Scientist: The target is a glycosyltransferase family 2 protein from the FCB group, possibly one domain of it, and the binder is a nanobody. Numbering simply runs along each chain.
Target: MNMALIIPAYNALSTLPRLLQNAGQIFDKRHILVIDDGSTDDTAAAALDAGANLIRHPQNRGKGAALRTGFNWALEQDYEAIITMDADGQHDEREIPKFLEAGETQTGAIIIGSRMDRPAGMPWHRRFSNRLTSRILSWRTGQHIRDSQCGYRFIRTEVLRQISLDTTRFQTESELLIKASINGFRIKSVPIRTIYTAPHSSMRLGADTWRFVVLMIKSMAWKSKKAGGGNQ
Starting binder: QVQLQESGGGSVQAGGSLRLSCVASGSISGINYMDWYRQAPGKQRELVAGINIGGSKNYGDFVKGRFTISRDNAKNTVYLQMDSLKPEDTAVYYCAAVTILADGSYIFYWGHGTQVTVSS

The two are predicted to dock like this:
């Protein structure tokens, strides 16, 4: 299967070099894309020095915007599937083979890493937030979603061809799940290990909660592309 | 999809010269500059030289006037003339291309690389 590794990054100089070194031992660097979302440190230089592909935004546009840039790149390069991975040092590169195997053996068009099976080291407020949003999204999609906030995902590019993403921040990862489900795509989970080294979180509780609420309200009007309409 | 093909690598004695070529093909509209990088075993890639569409050039500090980059826009080809080669110049040399999108984003593409070996 022709696959790419997609890594949205913002001010990730402290974690990105090690991530790319380790991922490059598992995944051909010619199929690794870093999207530097307008970093103010040397994140872009670190990606180039590691030999990864790079798209650089002129300014910060949000994780969802960086993901959309990576999705468009994967479609233009005719990849059949992608793996997304956060640049914050919390995703273990050794889990990449689990996504590869699950993509080959499971019927899911999206496979999400699940930290909730082994949540040791996750702060309680993140555990609560993850449980709540995962329950809401499971209800909204009619599918069992164990860890909706996990950015470690396998995605068949067939999904990306049939949906249009409109959001630009963290809610984009939820938008993807809702729109994929509306269009009949199956969503699966795989248990993963997570590296919890610092209390740093890129998710802003107040603003991202509001964006999630707005997304859920707007999603009530969305319709399947199979019925001749786009998402609305 | 941009495709980059390097050529001109090989083995040479210290003090010798080589000329590398990189041809860009495919979806090449919007290429704004092309670069040469190199990577010795166990080291990170480092910028050797770059040239933009207007002909402006930049060089890595280690070059010290020994290398010259040039561009043939009609052929979408970039050349690296390497003179006074040293054993420390032994590396895989990669061509890179940079395109600028309408939204101001930059896309970086890599070639496959060509080996340069400089014997003592």
């Amino acid at each position: 299967m022709n696959m790419a590794l997609i890594i949205p990054a913002y001010n990730a100089l402290s974690t990105l070099p090690r991530l790319l070194q380790n991922a490059g031992q598992i995944f051909d660097k010619r199929h690794i894309l870093v999207i530097d979302d307008g970093s103010t440190d040397d994140t872009a230089a670190a990606a180039l020095d590691a030999g990864a592909n790079l798209i650089r935004h002129p300014q910060n546009r949000g994780k969802g915007a960086a993901l959309r840039t990576g999705f468009n790149w994967a479609l233009e390069q005719d990849y059949e599937a992608i793996i997304t991975m956060d640049a914050d040092g919390q995703h273990d590169e050794r889990e990449i083979p689990k996504f590869l195997e699950a993509g080959e053996t499971q019927t899911g068009a999206i496979i999400i890493g699940s930290r909730m099976d082994r949540p040791a080291g996750m702060p309680w407020h993140r555990r609560f937030s993850n449980r709540l949003t995962s329950r809401i999204l499971s209800w909204r999609t009619g599918q069992h979603i164990r860890d909706s906030q996990c950015g470690y995902r396998f995605i068949r590019t067939e999904v990306l061809r049939q949906i249009s993403l409109d959001t630009t921040r963290f809610q984009t990862e939820s938008e993807l799940l809702i729109k994929a489900s509306i269009n009949g795509f199956r969503i699966k989970s795989v248990p993963i290990r997570t590296i919890y080294t610092a209390p740093h979180s890129s998710m802003r509780l107040g603003a991202d909660t509001w964006r999630f609420v707005v997304l859920m309200i707007k999603s009530m009007a969305w319709k399947s592309k199979k019925a001749g309409g786009g998402n609305q | 999809q941009v495709q980059l093909q390097e050529s001109g690598g090989g083995s040479v004695q210290a003090g010798g010269s080589l000329r590398l070529s990189c041809v860009a093909s495919g979806s090449i509209s919007g290429i704004n500059y092309m670069d040469w990088y190199r990577q010795a075993p166990g080291k990170q890639r480092e910028l050797v030289a770059g040239i933009n569409i207007g002909g402006s050039k930049n060089y890595g500090d280690f070059v010290k006037g020994r290398f010259t980059i040039s561009r043939d826009n009609a052929k979408n080809t970039v050349y690296l003339q390497m003179d006074s080669l040293k054993p420390e110049d032994t590396a895989v040399y990669y061509c890179a291309a940079v395109t600028i999108l309408a939204d101001g984003s930059y896309i970086f593409y890599w070639g496959h690389g060509t080996q340069v070996t400089v014997s003592s």
Both the structures and the outcomes are computed: with nothing measured in a lab, each effect is judged by how a structure prediction model scores the interface.

Scientist: The first design combines two replacements in the binder's CDR3 loop, A102R and Y106E. Ala102 has no steady contact with the target. Tyr106 pairs with the target's Arg56, backbone to backbone, on a strand. What happens?

Colleague: The pair is predicted to stabilize the complex, so both replacements are carried forward. Glu106 keeps the backbone hydrogen bond and adds a salt bridge to Arg56, while the binder's Phe108 now also packs against that arginine. A negative side chain facing a positive one is the likely reason. Arg102 still has no steady contact, but the two changes aren't tested apart, so its share is unknown.

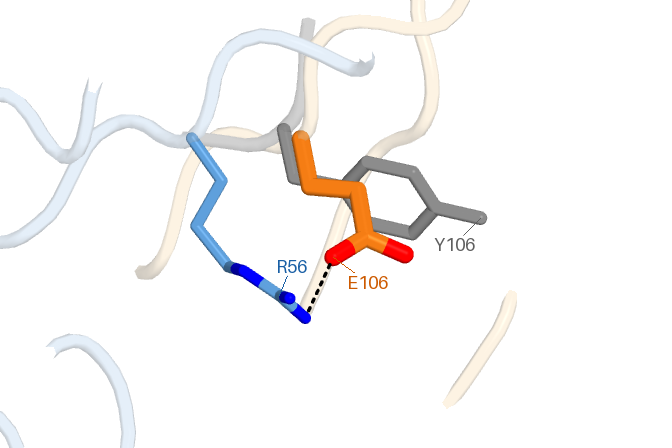
Y106E, with the old side chain in gray, the new one in orange and the target's Arg56 in blue. Only one of the repeated predictions is pictured each time, with dashes for its possible hydrogen bonds; the text follows the consensus of the predictions, so the two can differ.

Scientist: Now G104I, alone, on the best design so far. Gly104 sits in CDR3 and only grazes the target's Pro58, in a loop. Does a larger side chain help there?

Colleague: The predicted effect is strongly negative, and the best design so far stays as it is. The model no longer places the binder with confidence, so there are no new contacts to interpret. Glycine has no side chain, and isoleucine's bulk probably doesn't fit in so tight a spot.

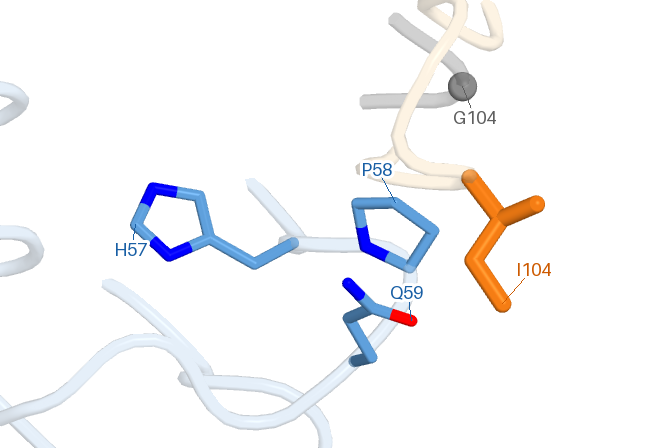
G104I laid onto the earlier design's pose, with the target's His57, Pro58 and Gln59.

Scientist: The next design pairs S105G with F108Y. Ser105 makes light contact with the target's Arg56, His57, Pro58 and Arg61. Phe108 packs on Leu48, Leu54 and Arg56, and pairs with Leu54 backbone to backbone. What does the pair do?

Colleague: It is predicted to destabilize the complex severely, and neither replacement is kept. No reliable binding arrangement comes out of the model. Tyrosine keeps the aromatic ring but brings a polar hydroxyl to a largely greasy contact, which may hurt. Glycine also removes the small side chain at 105, and this design can't say which change matters more.

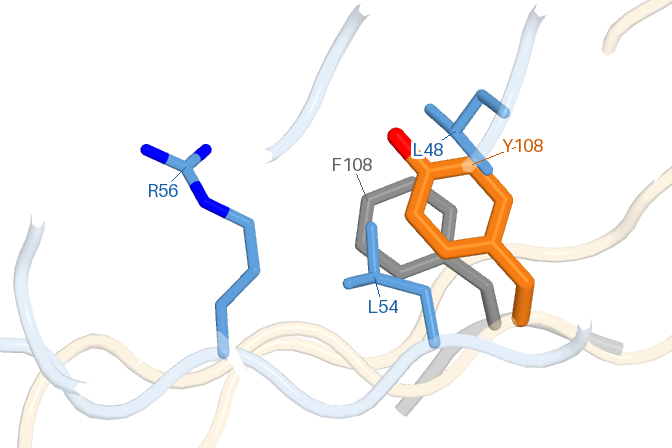
F108Y laid onto the earlier design's pose, with the target's Leu48, Leu54 and Arg56.

Scientist: What about D103S with S105V? Asp103 makes a salt bridge with the target's Arg61, and its backbone hydrogen-bonds to the same residue. Ser105 still has its light contacts with Arg56, His57, Pro58 and Arg61.

Colleague: The predicted effect is close to neutral, so the best design so far doesn't change. Ser103 keeps the backbone hydrogen bond but, being uncharged, loses the salt bridge. Val105 keeps the light contacts and adds a slight one to Ile55. Perhaps the valine offsets the lost charge pairing, but the two changes are never separated.

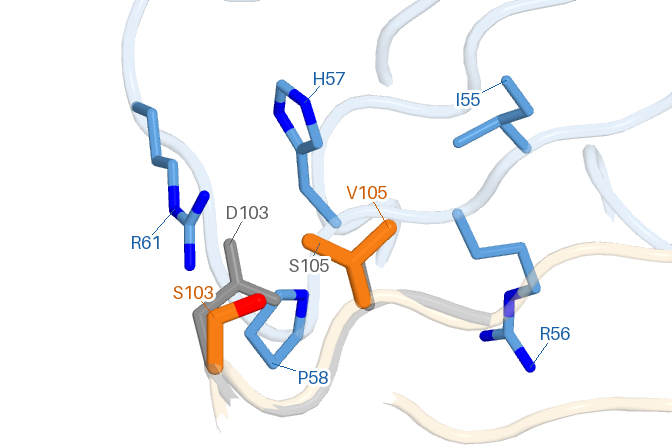
D103S and S105V, with the target's Ile55, Arg56, His57, Pro58 and Arg61.

Scientist: Next, S105D and I107P together. Ser105 has the same light contacts as before, and Ile107 packs on the target's Ile55. Might an acid do well near Arg56 and Arg61?

Colleague: Not in this combination: the complex is predicted to be heavily destabilized, and the best design so far stands. The modelled interface is too uncertain to show where Asp105 would go. Proline offers a smaller greasy surface than isoleucine, so weaker packing on Ile55 is one possible cause. The aspartate could equally be at fault.

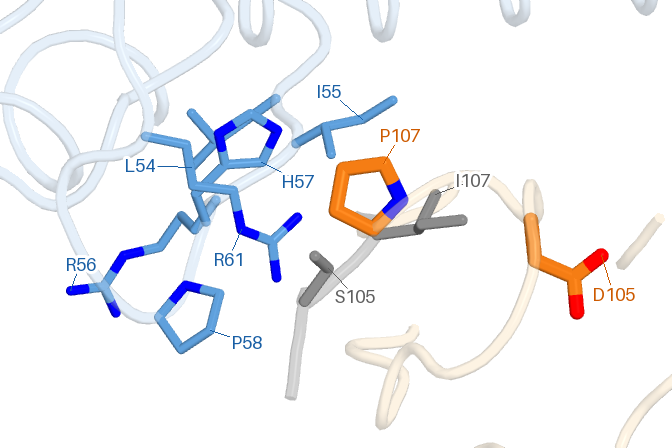
S105D and I107P laid onto the earlier design's pose, with the target's Leu54, Ile55, Arg56, His57, Pro58 and Arg61.

Scientist: Then S105E with F108Y. Ser105 lightly touches Arg56, His57, Pro58 and Arg61, while Phe108 holds its packing on Leu48, Leu54 and Arg56 and its backbone pairing with Leu54. Does a longer acid change the picture?

Colleague: Again the predicted effect is strongly negative, and nothing is carried forward. The binder loses its confident placement. This is the second failure containing F108Y, which fits the idea that the added hydroxyl is unwelcome. Each time, though, residue 105 changes too, so the tyrosine isn't proven to be the cause.

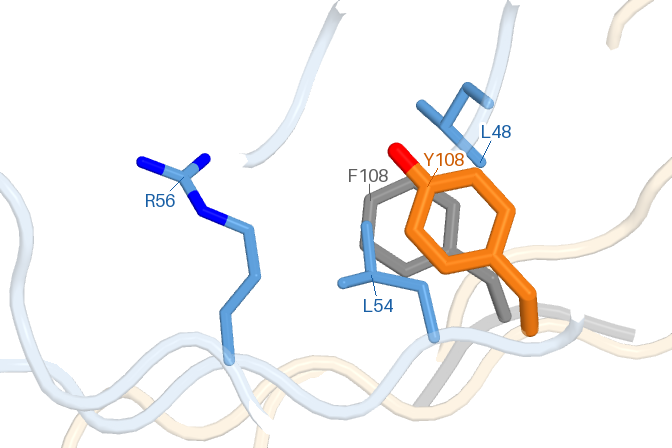
F108Y laid onto the earlier design's pose, with the target's Leu48, Leu54 and Arg56.

Scientist: Back to Gly104, with its faint contact to Pro58. G104M puts in a side chain that is long and flexible rather than branched. Is it tolerated?

Colleague: No, it is predicted to destabilize the complex by a large margin, and Gly104 stays. As with isoleucine, the model can't settle on an interface. The two side chains differ in shape but both are bulky, so size is the likely problem.

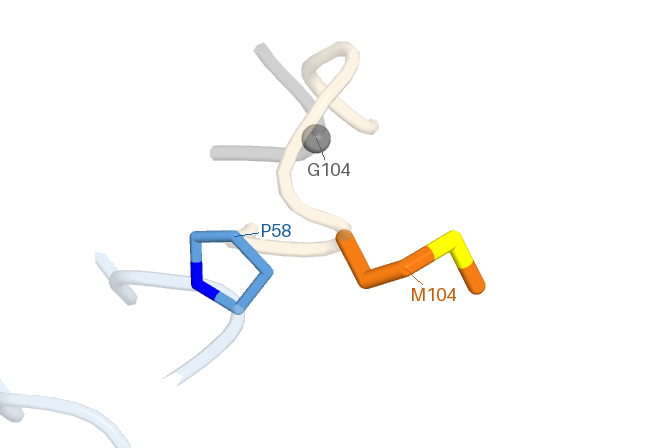
G104M laid onto the earlier design's pose, with the target's Pro58.

Scientist: The same G104M now comes with S105D. Gly104 grazes Pro58, and Ser105 lightly touches Arg56, His57, Pro58 and Arg61. Can the aspartate make up for the methionine?

Colleague: The prediction gives no sign of it. The effect is strongly negative and the best design so far is retained. No dependable contacts emerge for either residue. Since G104M does similar damage alone, it is enough to account for this result, which leaves the aspartate's own effect unknown.

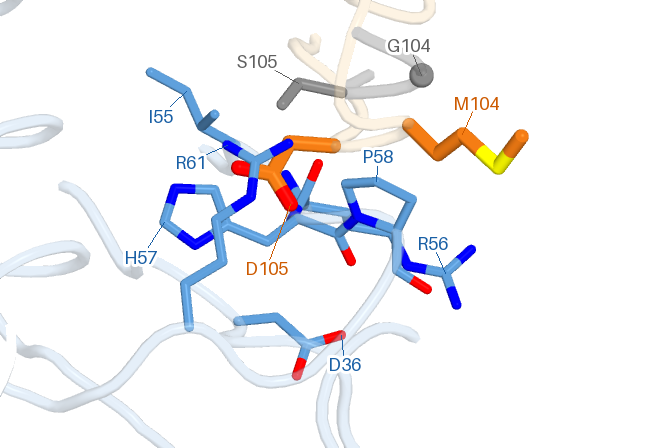
G104M and S105D laid onto the earlier design's pose, with the target's Asp36, Ile55, Arg56, His57, Pro58 and Arg61.

Scientist: F108A now, as a single replacement. Phe108 packs on Leu48, Leu54 and Arg56 and pairs with Leu54 through its backbone. How much depends on the ring?

Colleague: A great deal, it seems: the complex is predicted to be strongly destabilized, and Phe108 stays. The confident interface is gone. Alanine is still nonpolar but far smaller, so the likely loss is the broad aromatic surface against the two leucines and the arginine. Because nothing else changes, this result can be assigned to position 108.

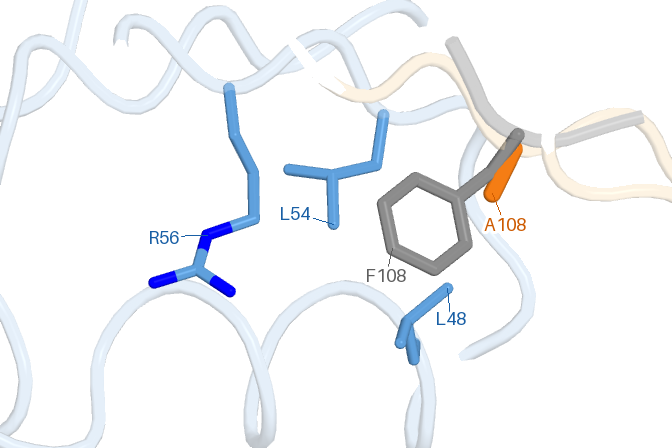
F108A, with the target's Leu48, Leu54 and Arg56.

Scientist: Next is S105W with F108S. It puts a large aromatic residue where Ser105 makes its light contacts with Arg56, His57, Pro58 and Arg61, and removes the one at 108, which packs on Leu48, Leu54 and Arg56. Could the ring simply move?

Colleague: The predicted effect is strongly negative, so neither replacement is kept. The model finds no trustworthy pose. Serine is small and polar, so it can't replace the packing of Phe108, and F108A shows that losing this ring is damaging by itself. What Trp105 contributes can't be read from this pair.

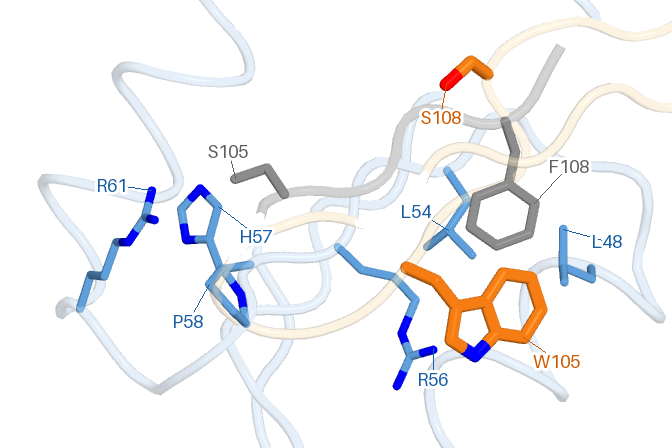
S105W and F108S laid onto the earlier design's pose, with the target's Leu48, Leu54, Arg56, His57, Pro58 and Arg61.

Scientist: So take S105W alone, with Phe108 left in place. Ser105 lightly touches Arg56, His57, Pro58 and Arg61. Does the tryptophan work now?

Colleague: It is predicted to destabilize the complex greatly even so, and Ser105 remains. Once more, the binder has no confident position on the target. The serine sits close to several target residues, and a side chain as large as tryptophan probably has no room there.

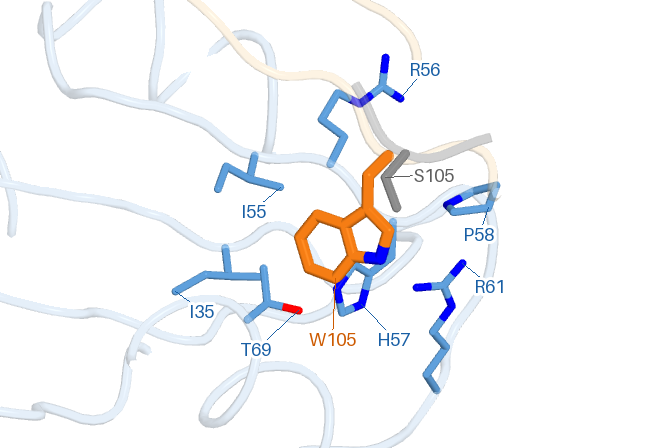
S105W laid onto the earlier design's pose, with the target's Ile35, Ile55, Arg56, His57, Pro58, Arg61 and Thr69.

Scientist: Now two positions without steady target contacts: Y33R in CDR1 and L101R in CDR3. Can arginines there reach anything?

Colleague: One of them does. The pair is predicted to stabilize the complex, and both replacements join the best design so far. Arg101 forms a salt bridge with the target's Glu76, on a helix, while Arg33 still has no steady contact. The new pairing of opposite charges is the likely reason, though the two arginines aren't tested separately.

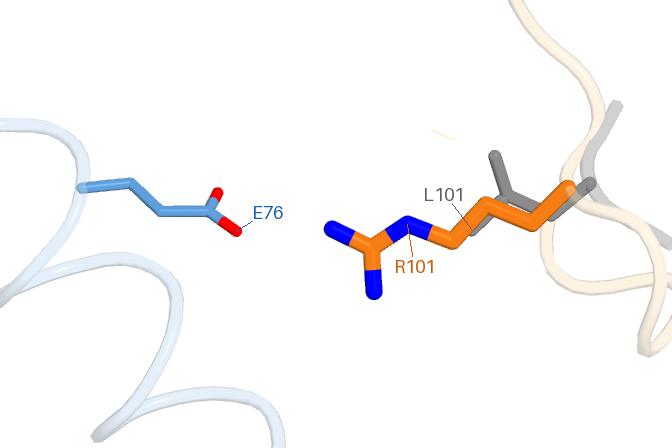
L101R, with the target's Glu76.

Scientist: On that updated design, S105A is tried alone. It trims away only the hydroxyl of Ser105, whose contacts with Arg56, His57, Pro58 and Arg61 are light. What is the effect?

Colleague: The predicted effect is positive, and Ala105 is carried forward. It keeps light contacts with Arg56, His57 and Pro58, gains one with Ile55 and loses the one with Arg61. Such small shifts don't fully explain the gain. A small nonpolar side chain may simply suit the spot beside Ile55 better.

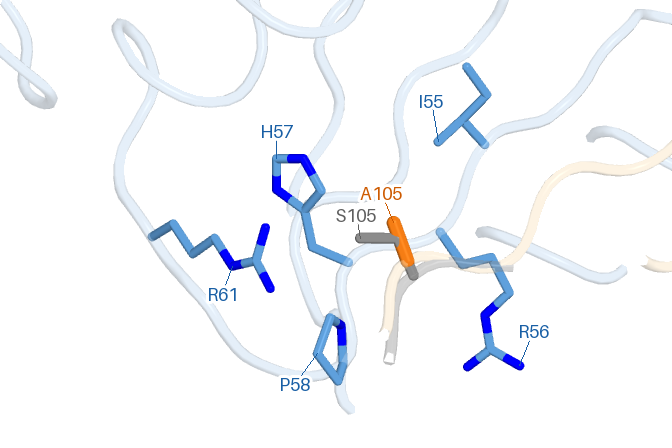
S105A, with the target's Ile55, Arg56, His57, Pro58 and Arg61.

Scientist: D103T comes next, by itself. Asp103 has a salt bridge with Arg61 and a backbone hydrogen bond to it. Is the charge needed?

Colleague: The predictions suggest it helps. D103T is predicted to destabilize the complex, clearly but not drastically, so Asp103 stays. Thr103 keeps the backbone hydrogen bond, but without a charge it can't form the salt bridge, and that is the likely cost. D103S loses the same bridge in a design that comes out neutral, but there S105V changes as well.

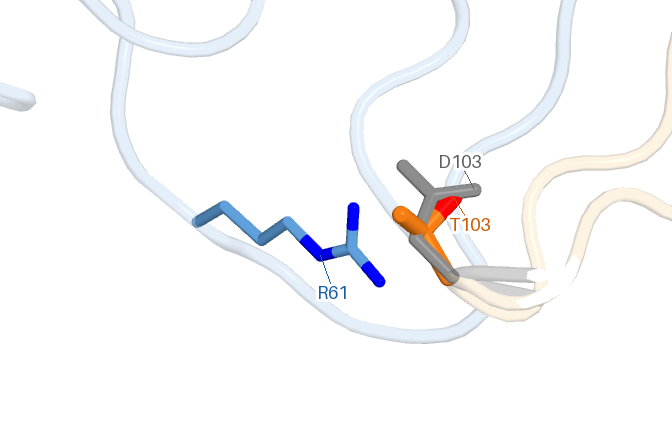
D103T, with the target's Arg61.

Scientist: Then D103S with G104I. Asp103 holds Arg61 by its salt bridge and backbone hydrogen bond, and Gly104 now lightly touches both Arg56 and Pro58. What does the model say?

Colleague: It predicts a large destabilization, and the best design so far is unchanged. Neither residue has a reliable new contact. G104I is just as harmful alone, so the bulk at 104 probably dominates. The serine may add to the damage, but this design can't show it.

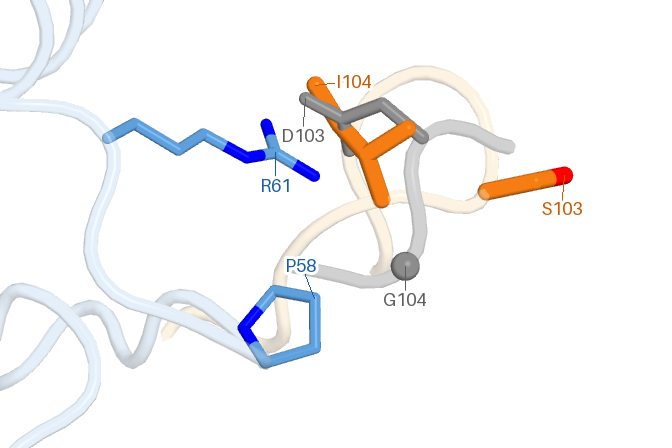
D103S and G104I, with the target's Pro58 and Arg61.

Scientist: And D103G with F108G? That removes the side chain that bridges to Arg61 and the one that packs on Leu48, Leu54 and Arg56. Phe108 also has its backbone pairing with Leu54.

Colleague: The predicted effect is strongly negative, and both original residues stay. The model can't place this binder confidently. Glycine supplies neither the charge nor the aromatic surface. Losing the ring is probably the larger blow, given F108A, but the two losses aren't separated here.

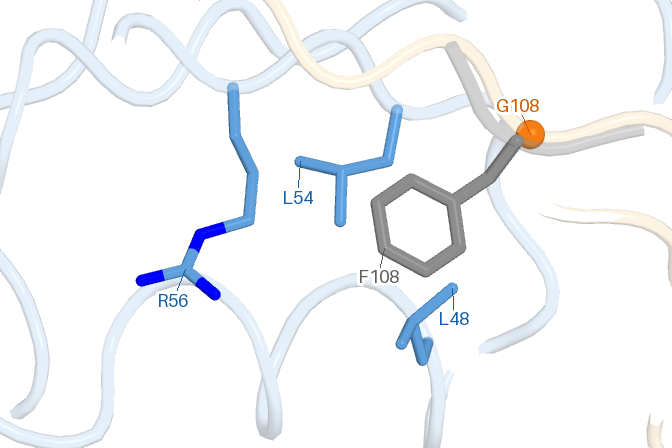
F108G laid onto the earlier design's pose, with the target's Leu48, Leu54 and Arg56.

Scientist: Which design is the overall best, then?

Colleague: The one carrying Y33R, L101R, A102R, S105A and Y106E. It is predicted to be far more stable in complex than the starting design, with a confident interface.
Final binder: QVQLQESGGGSVQAGGSLRLSCVASGSISGINRMDWYRQAPGKQRELVAGINIGGSKNYGDFVKGRFTISRDNAKNTVYLQMDSLKPEDTAVYYCAAVTIRRDGAEIFYWGHGTQVTVSS

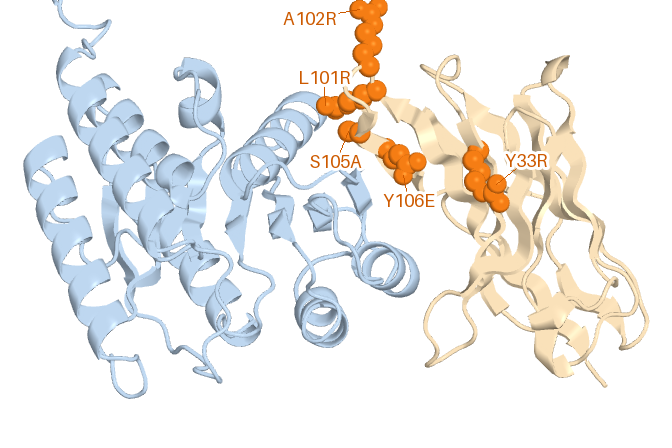
The whole final complex, with the target in pale blue, the binder in pale orange and the side chains that differ from the start as orange spheres.

Scientist: What does this target want from a binder?

Colleague: The predictions favor a CDR3 that lies along the target's strand from Asn53 to Arg56 and matches its neighbors in charge and greasiness. Position 108 needs a large aromatic side chain against Leu48 and Leu54. Phenylalanine is the best seen. Alanine fails alone, serine and glycine fail in pairs, and tyrosine fails twice, though always with a partner change.

Acids suit positions 103 and 106, facing Arg61 and Arg56. An arginine at 101 can reach Glu76. The evidence is firmest for Asp103, because D103T is tested alone, while the gains at 101 and 106 come from pairs.

Scientist: And what should be avoided?

Colleague: Bulk at 104, where glycine is the only residue that works, and a very large side chain at 105, where alanine does best. Acids at 105 appear only in failing pairs, so they are doubtful rather than excluded. At 107, isoleucine packs on Ile55, and proline fails only alongside S105D.

The framework contributes too. Gln44 and Arg45 lie against Asp49, and Trp110 packs on Leu48 and Gly51 and hydrogen-bonds to the backbone of Ala52. None of these three is varied, so keeping them is the cautious choice, not a tested rule. The roles of Arg33 and Arg102 also stay open, since neither shows a steady contact when introduced.